Nanobody design against a Pseudomonas antitoxin-domain protein

The binder covers a largely helical surface where a hydrophobic patch lies among polar and acidic side chains. That surface belongs to the target, an antitoxin Xre/MbcA/ParS-like toxin-binding domain-containing protein from an unclassified Pseudomonas.

Target sequence: MRQLEDTRKPKVLPAETFWREMAFYESGPGLWKAIHVGLSAVFFFRMATLLGLREGALAEMLSIKLSMRRRWSKSGQMSRTESDLLYRIAEVFRDSLSLFEGDVSSAIMWLRTPATALNQIQPAALLTTHVGINLVKAHIGRIEHGVVG

Starting nanobody (VHH): DVQLVESGGGSVQAGGSLRLSCAASGKTLRGYSYGWFRQAPGKEREGVAAGRGVDGNTYYADSVKGRFTVSLDNAENTVYLQMNSLKPEDTALYYCAAGGFMPGNLLAPEQYDYWGQGTQVTVSS

Structure prediction before any mutation:
């Protein structure tokens, strides 16, 4: 038996390439302007694609209702507030990829698994507010720097 | 790819203790699930003890609970299995394994991508 010769590997998206693959700003005044104008549904579609998820699965993970996604498609863009939050959610996805050295399936699975450090709440469930996003980012930071728990 | 090398096996009398080590190279195990598995002659490989680096949760087969402890040393990138109160039925070839993040019980060998070559543990009565 030669399990070590199995060449099937998880999809890999290194965190340092995330914004390049999103074809989107990582920082600077261009980012501020893009958020102010509003993100398009293309941002959401591209993020889902990079994470290996159907748009519906990503929406379910983030508690984004179908009516909201239909509004984005009809209007052509998200509100400023929606755009600001979704960009920060994308930052969490990037940070979780760094945690798992780019292993996309591991990062997604971790985000959907209740965490003891977060009172048995899934990290993805906290991404509905900026406070929740801060909690997840801080937790990833503690793991990255050798403090587990 | 991840390379796993086990060590610390040997022969011991019943009631004794051994500590197995699994040194990992190629990638840090911090983001991985890791486990110890064993296979006695003529038997299927079974999960013994496992954990996840990201949350510190550990899982044990009923037959070893209270006697075995699994741990990860991030600085050494090494997984340990402390085996106490050893019994003749613990005699087996012990394997270290690692894989991506896995929710739930980690004692299923088919979920792991990387395996070591094994280290023999023999417990005499």
């Amino acid at each position: 038996m030669r399990q070590l010769e199995d060449t099937r590997k998880p999809k890999v998206l290194p965190a340092e390439t995330f914004w390049r693959e999103m074809a989107f700003y990582e920082s600077g005044p261009g980012l501020w302007k893009a958020i102010h104008v509003g993100l398009s549904a293309v941002f959401f579609f591209r993020m889902a694609t990079l994470l290996g998820l159907r748009e519906g699965a990503l929406a379910e993970m983030l508690s984004i209702k179908l009516s909201m996604r239909r509004r984005w498609s009809k209007s052509g863009q998200m509100s400023r507030t929606e755009s600001d939050l979704l960009y920060r959610i994308a930052e969490v996805f990037r940070d979780s990829l760094s945690l798992f050295e780019g292993d996309v399936s591991s990062a997604i699975m971790w985000l959907r698994t209740p965490a003891t450090a977060l009172n048995q709440i899934q990290p993805a469930a906290l991404l509905t507010t900026h406070v929740g996003i801060n909690l997840v980012k801080a937790h990833i930071g503690r793991i990255e720097h050798g403090v587990v728990g | 790819d991840v390379q796993l090398v086990e060590s610390g096996g040997g022969s011991v009398q019943a009631g004794g203790s051994l500590r197995l080590s699994c040194a990992a190279s190629g990638k840090t195990l911090r983001g991985y699930s890791y486990g110890w598995f064993r296979q006695a002659p003529g038997k299927e490989r079974e999960g013994v003890a496992a954990g996840r680096g990201v949350d510190g949760n550990t899982y044990y087969a009923d037959s070893v609970k209270g006697r075995f402890t699994v741990s990860l040393d991030n600085a050494e990138n090494t997984v340990y299995l402390q085996m106490n109160s050893l019994k003749p039925e613990d005699t087996a070839l012990y394997y270290c394994a690692a894989g991506g993040f896995m929710p739930g019980n980690l004692l299923a060998p088919e979920q792991y991508d990387y395996w070591g070559q094994g280290t023999q543990v023999t417990v005499s009565s």

Numbering runs sequentially along each chain, without an antibody scheme. Initially, binder V54 in CDR2 rests on target L99, F100, W110 and I143. In CDR3, F101 lies against target F100, S106, M109, W110 and T113, and P103 meets target M109. R30 in CDR1 contacts target I143, and framework D1 forms a salt bridge with target K9.

All structures and outcomes here come from computation, and none has been measured. Each candidate changes the baseline, the best binder so far.

Candidate 1. R30D and G31Y change CDR1, where R30 leans on target I143 and G31 grazes target L99 and F100. The result is a poorer predicted binder. It cannot be placed reliably on the target; an acid and a bulky ring may fit badly beside the hydrophobic patch.

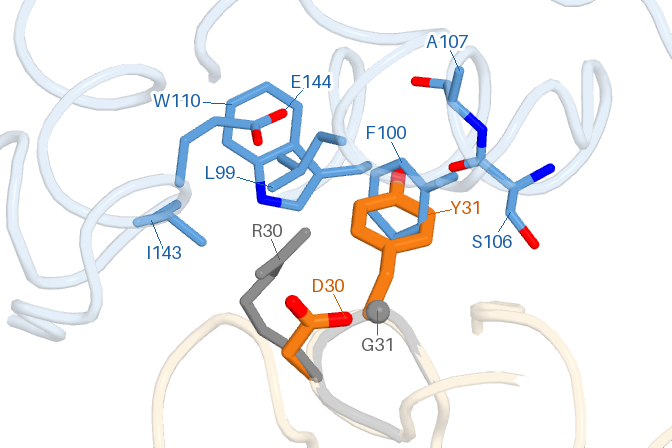
G31Y and R30D are overlaid on the earlier pose, with old side chains gray, new ones orange and target residues, including L99, F100 and I143, blue. Each close-up shows one of several predicted models, with close polar atoms joined by dashes; some don't hold up in repeat predictions, and the text doesn't count them.

Candidate 2. K27V replaces a CDR1 lysine that brushes target E101, and V54E replaces the valine on target L99, F100, W110 and I143. This too is a poorer predicted binder, with no dependable binding geometry. Burying a carboxylate among nonpolar groups is a plausible cause, though K27V may contribute.

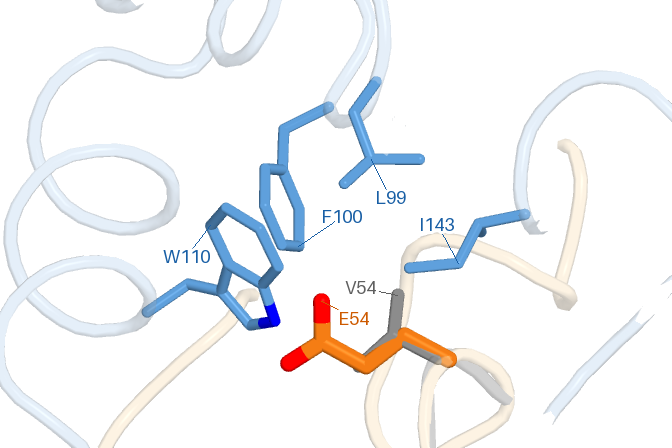
V54E is overlaid on the earlier pose beside target L99, F100, W110 and I143.

Candidate 3. T28R, R30Y and N57H span CDR1 and CDR2. R30 contacts target I143, while T28 and N57 only skim target E101 and T116, respectively. Together they make a poorer predicted binder. Its placement is uncertain, so contacts cannot explain the loss.

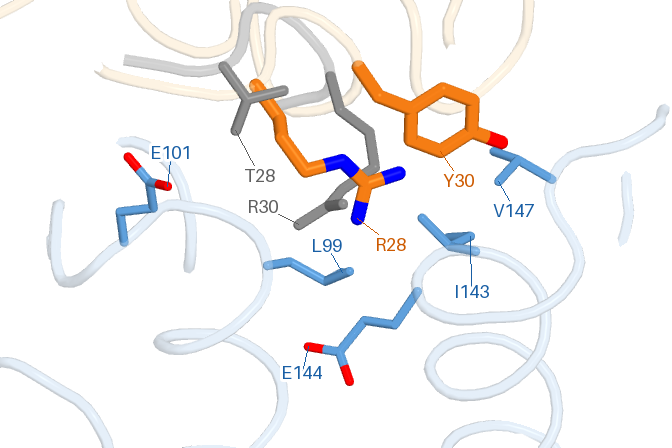
R30Y and T28R appear with target L99, E101, I143, E144 and V147.

Candidate 4. G100R and D113R put arginines into CDR3, where G100 lightly touches target D103 and S106, and D113 grazes target L4. The candidate is a better predicted binder and becomes the baseline. R100 hydrogen-bonds to target S105, R113 finds no lasting partner, and binder F101 loses its backbone hydrogen bond to target S106. The new bond and added positive charge near an acidic surface may both help.

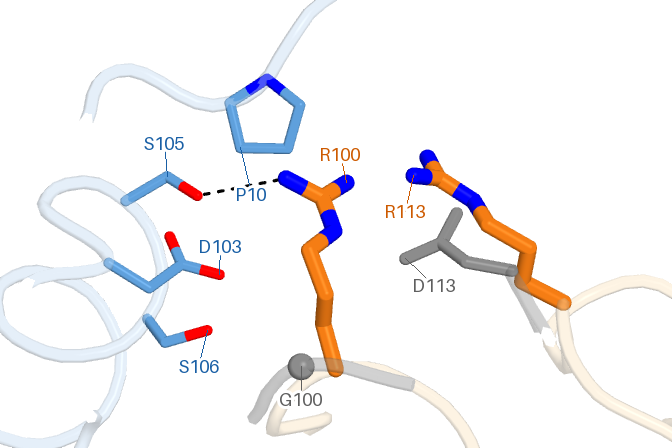
G100R and D113R are shown with target P10, D103, S105 and S106.

Candidate 5. T28R and R30L replace the threonine skimming target E101 and the arginine on target I143. A better predicted binder results, and both changes carry forward. In a shifted pose, L30 keeps the I143 contact. R28 forms a salt bridge with target E144, hydrogen-bonds to the backbone of target S98, and lies against target E101, bonding to it through its own backbone. Arginine's reach and leucine's nonpolar surface seem well matched to these sites. Candidate 3 also contains T28R, so the accompanying changes evidently matter.

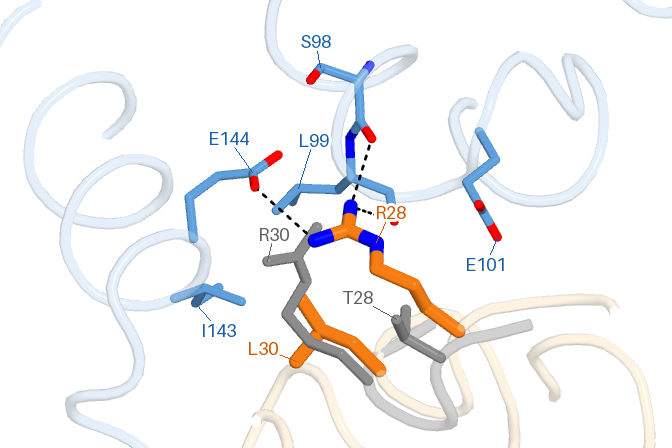
T28R and R30L are shown among target S98, L99, E101, I143 and E144.

Candidate 6. S33A in CDR1 and Q111K in CDR3 alter residues with no persistent target contact. The candidate is neither a better nor a poorer predicted binder, and the baseline stands. The new side chains also fail to engage the target, which probably explains the tie.

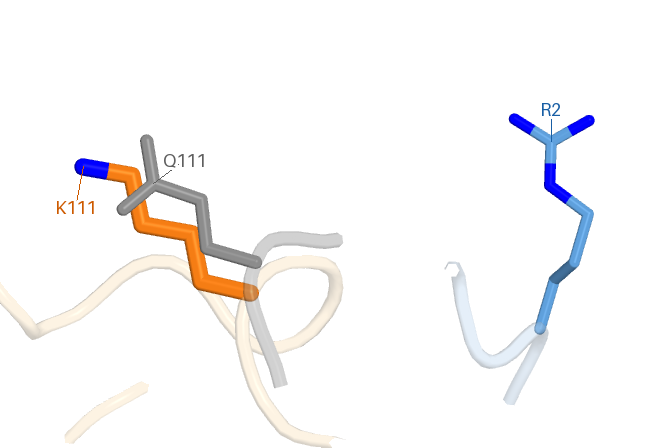
Q111K is drawn with target R2.

Candidate 7. R28M replaces the arginine engaging target S98, E101 and E144, while M102H replaces a CDR3 methionine that brushes target M109. The pair gives a poorer predicted binder. The pose moves, and M28 keeps the E101 contacts but loses the S98 bond and E144 salt bridge; H102 stays marginal. Methionine appears to supply arginine's packing without its polar interactions, although M102H may share the blame.

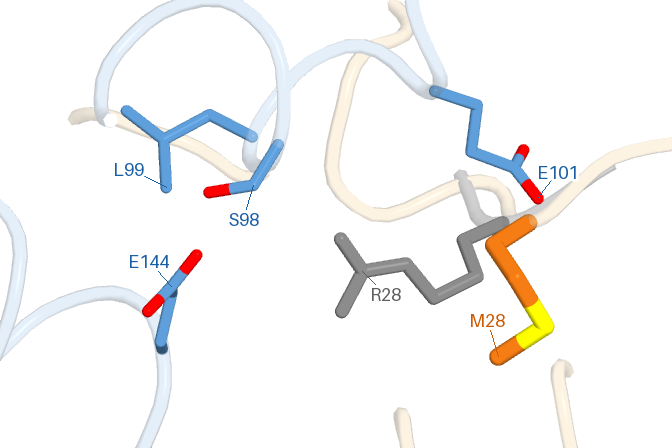
R28M appears beside target S98, L99, E101 and E144.

Candidate 8. R100Y and Q111E change CDR3. In the current baseline, R100 rests on target P10, forms a salt bridge with target D103 and hydrogen-bonds to target S105; Q111 has no regular partner. This is a far poorer predicted binder. Y100 lies against P10 and D103 without either polar interaction, and E111 remains unengaged. Binder F101 regains its contacts with target S106 as the pose shifts, but these apparently cannot offset the lost charge pairing.

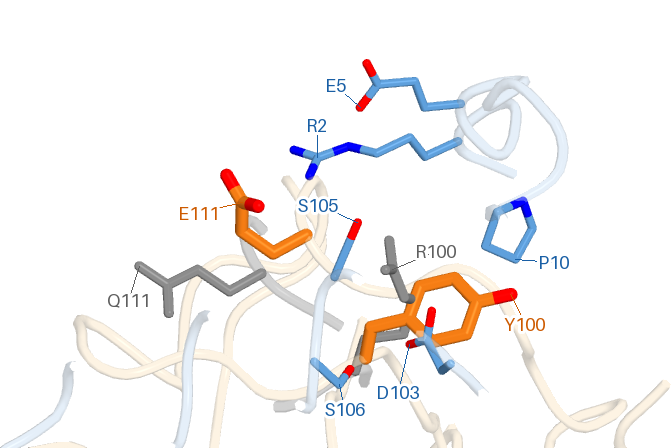
R100Y and Q111E are shown with target residues including R2, P10, D103 and S105.

Candidate 9. R28T removes the arginine that holds target S98, E101 and E144, and R113N replaces one with no stable contact. The outcome is a much poorer predicted binder. In an altered pose, T28 only grazes E101 and N113 stays free. Loss of the R28 network is the likeliest reason, though reduced positive charge overall could matter.

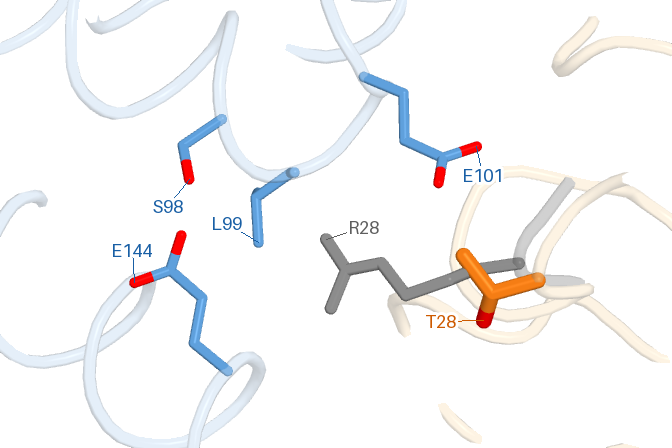
R28T is drawn beside target S98, L99, E101 and E144.

Candidate 10. R28T, M102L and R113D replace the same networked arginine, the methionine skimming target M109 and the unengaged R113. They yield a far poorer predicted binder that has no trustworthy placement. Removing two arginines and adding an acid probably suits this acidic edge badly, but the effects cannot be separated.

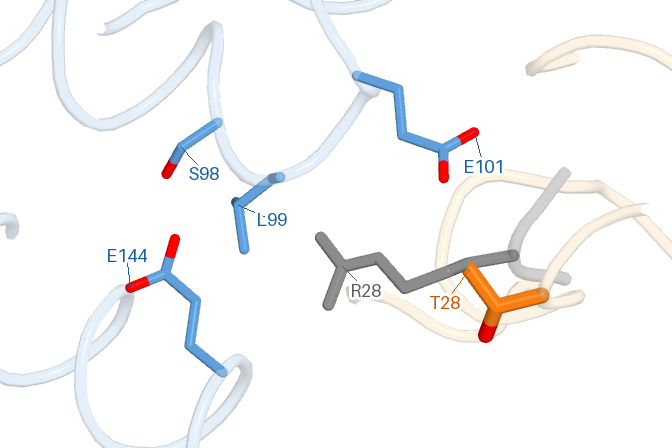
This candidate's R28T is shown with target S98, L99, E101 and E144.

Candidate 11. R28S, R100L and F101R change the arginines paired with target E144 and D103, plus the ring on target F100, M109, W110 and T113. The candidate is a much poorer predicted binder, and its position is unresolved. Losing both salt bridges and bringing a charge onto the hydrophobic patch could each be costly.

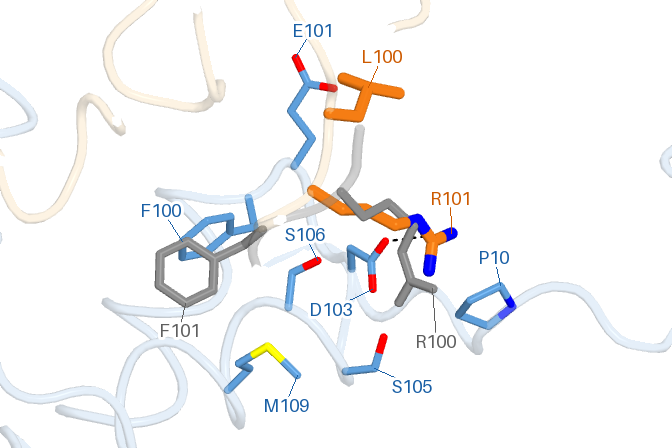
F101R and R100L appear with target residues including P10, F100, D103, S105 and M109.

Candidate 12. K27H, S33A and Q111K replace the lysine brushing target E101 and two residues without lasting contacts. This combination is a better predicted binder, and all three changes enter the baseline. H27 rests against E101 and hydrogen-bonds to it, while A33 and K111 remain unengaged. Since those two are neutral in candidate 6, K27H likely supplies the gain, perhaps because a compact ring positions its donor better than flexible lysine does.

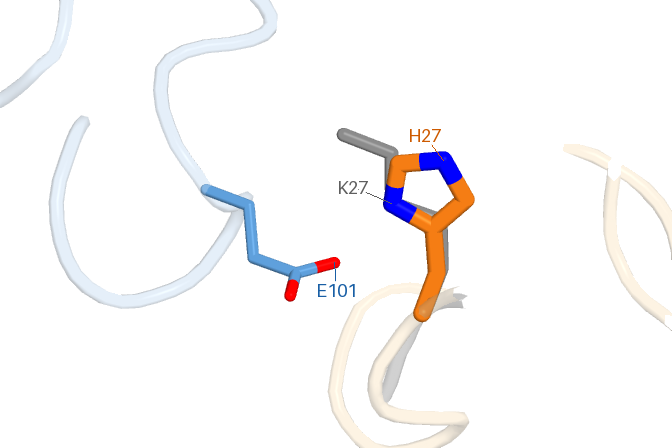
K27H is shown next to target E101.

Candidate 13. R28Q, V54L and N57H alter three contact residues. R28 engages target S98, E101 and E144, V54 sits on target F100, W110 and I143, and N57 by now hydrogen-bonds to target T116. A far poorer predicted binder emerges, with no reliable pose. Glutamine lacks the charge for a salt bridge, leucine may crowd the patch, and histidine may break the T116 bond.

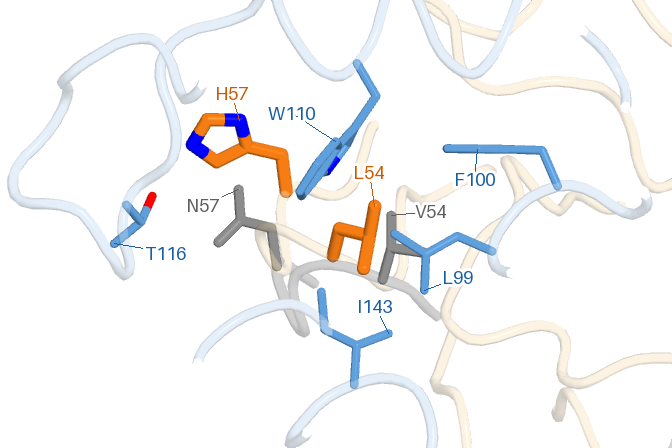
V54L and N57H are drawn with target L99, F100, W110, T116 and I143.

Candidate 14. G56S changes a CDR2 glycine with no consistent contact, and M102F changes the methionine grazing target M109. The pair makes a better predicted binder and is kept. S56 only brushes target T116, and F102 still scarcely meets M109, so the contacts do not explain the gain.

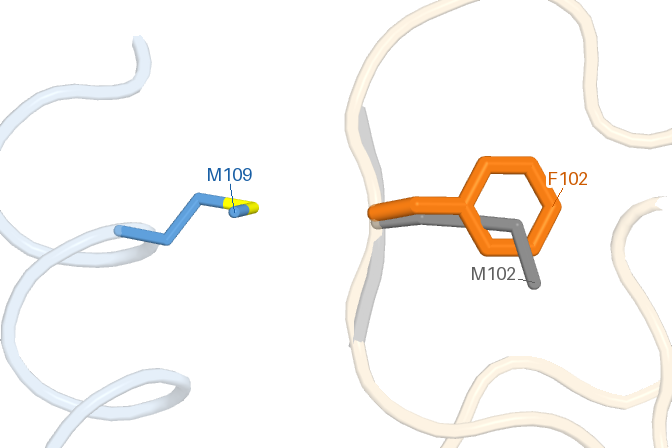
M102F appears beside target M109.

Candidate 15. R28L and F101L put leucine in place of the arginine bridging to target E144 and the ring covering target F100, M109, W110 and T113. Against the baseline, this is a far poorer predicted binder, without a credible placement. Leucine cannot form arginine's side-chain bonds and may cover the patch less fully than phenylalanine, but neither change is tested alone.

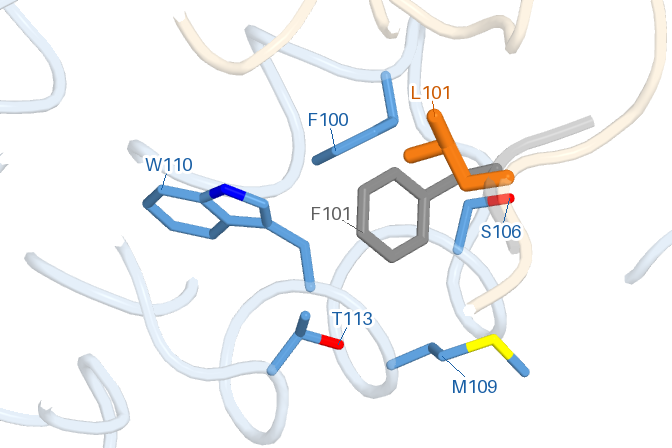
F101L is overlaid on the earlier pose among target F100, S106, M109, W110 and T113.

Candidate 16. N57T and F101D replace the asparagine bonded to target T116 and the same central ring. The result is a much poorer predicted binder. T57 hardly reaches T116, and D101 hydrogen-bonds to target S105 and S106 while sitting near the like charge of target D103. The pose shifts, with binder R100 giving up its S105 bond and gaining contacts with target F100 and E101. Lost hydrophobic packing and charge repulsion probably outweigh the new bonds.

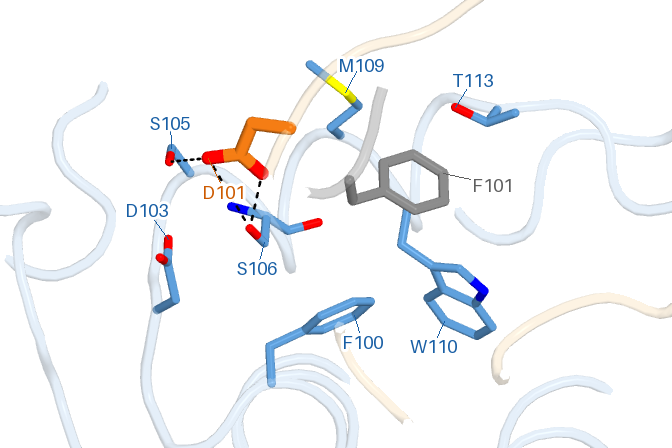
F101D is shown with target residues including F100, D103, S105, S106 and W110.

The best design is candidate 14, a far better predicted binder than the start, with a confidently modelled interface. It carries K27H, T28R, R30L, S33A, G56S, G100R, M102F, Q111K and D113R.

Final sequence: DVQLVESGGGSVQAGGSLRLSCAASGHRLLGYAYGWFRQAPGKEREGVAAGRGVDSNTYYADSVKGRFTVSLDNAENTVYLQMNSLKPEDTALYYCAAGRFFPGNLLAPEKYRYWGQGTQVTVSS

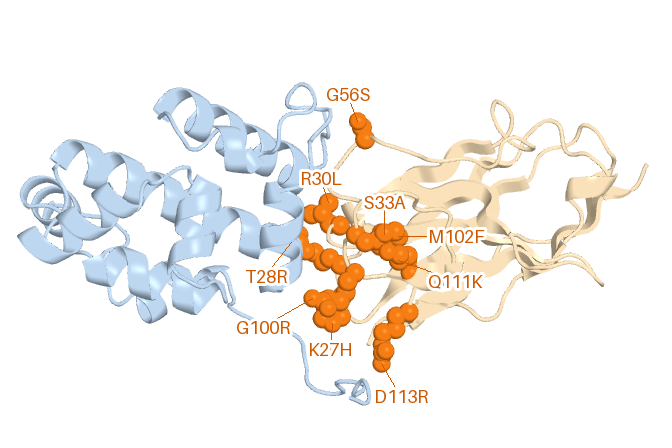
The final complex shows the target in pale blue and the binder in pale orange, with side chains that differ from the start as orange spheres.

The predictions favor a nonpolar center on the binder: aromatic F101 over target F100, M109, W110 and T113, compact V54 against target F100, W110 and I143, and L30 and P103 on target I143 and M109, respectively.

Around that center, they favor long cationic side chains and hydrogen-bonding groups. Binder R28 reaches target S98, E101 and E144, and R100 pairs with target D103 and S105. Binder H27 bonds to target E101, and N57 to target T116. Binder positions 33, 111 and 113 show no direct role, and the joint benefit of S56 and F102 remains unexplained.

The predictions disfavor charge at binder positions 54 and 101, and every candidate that gives up R28 or R100 fares worse. Because these changes all come in combinations, they are best read as consistent patterns rather than isolated effects.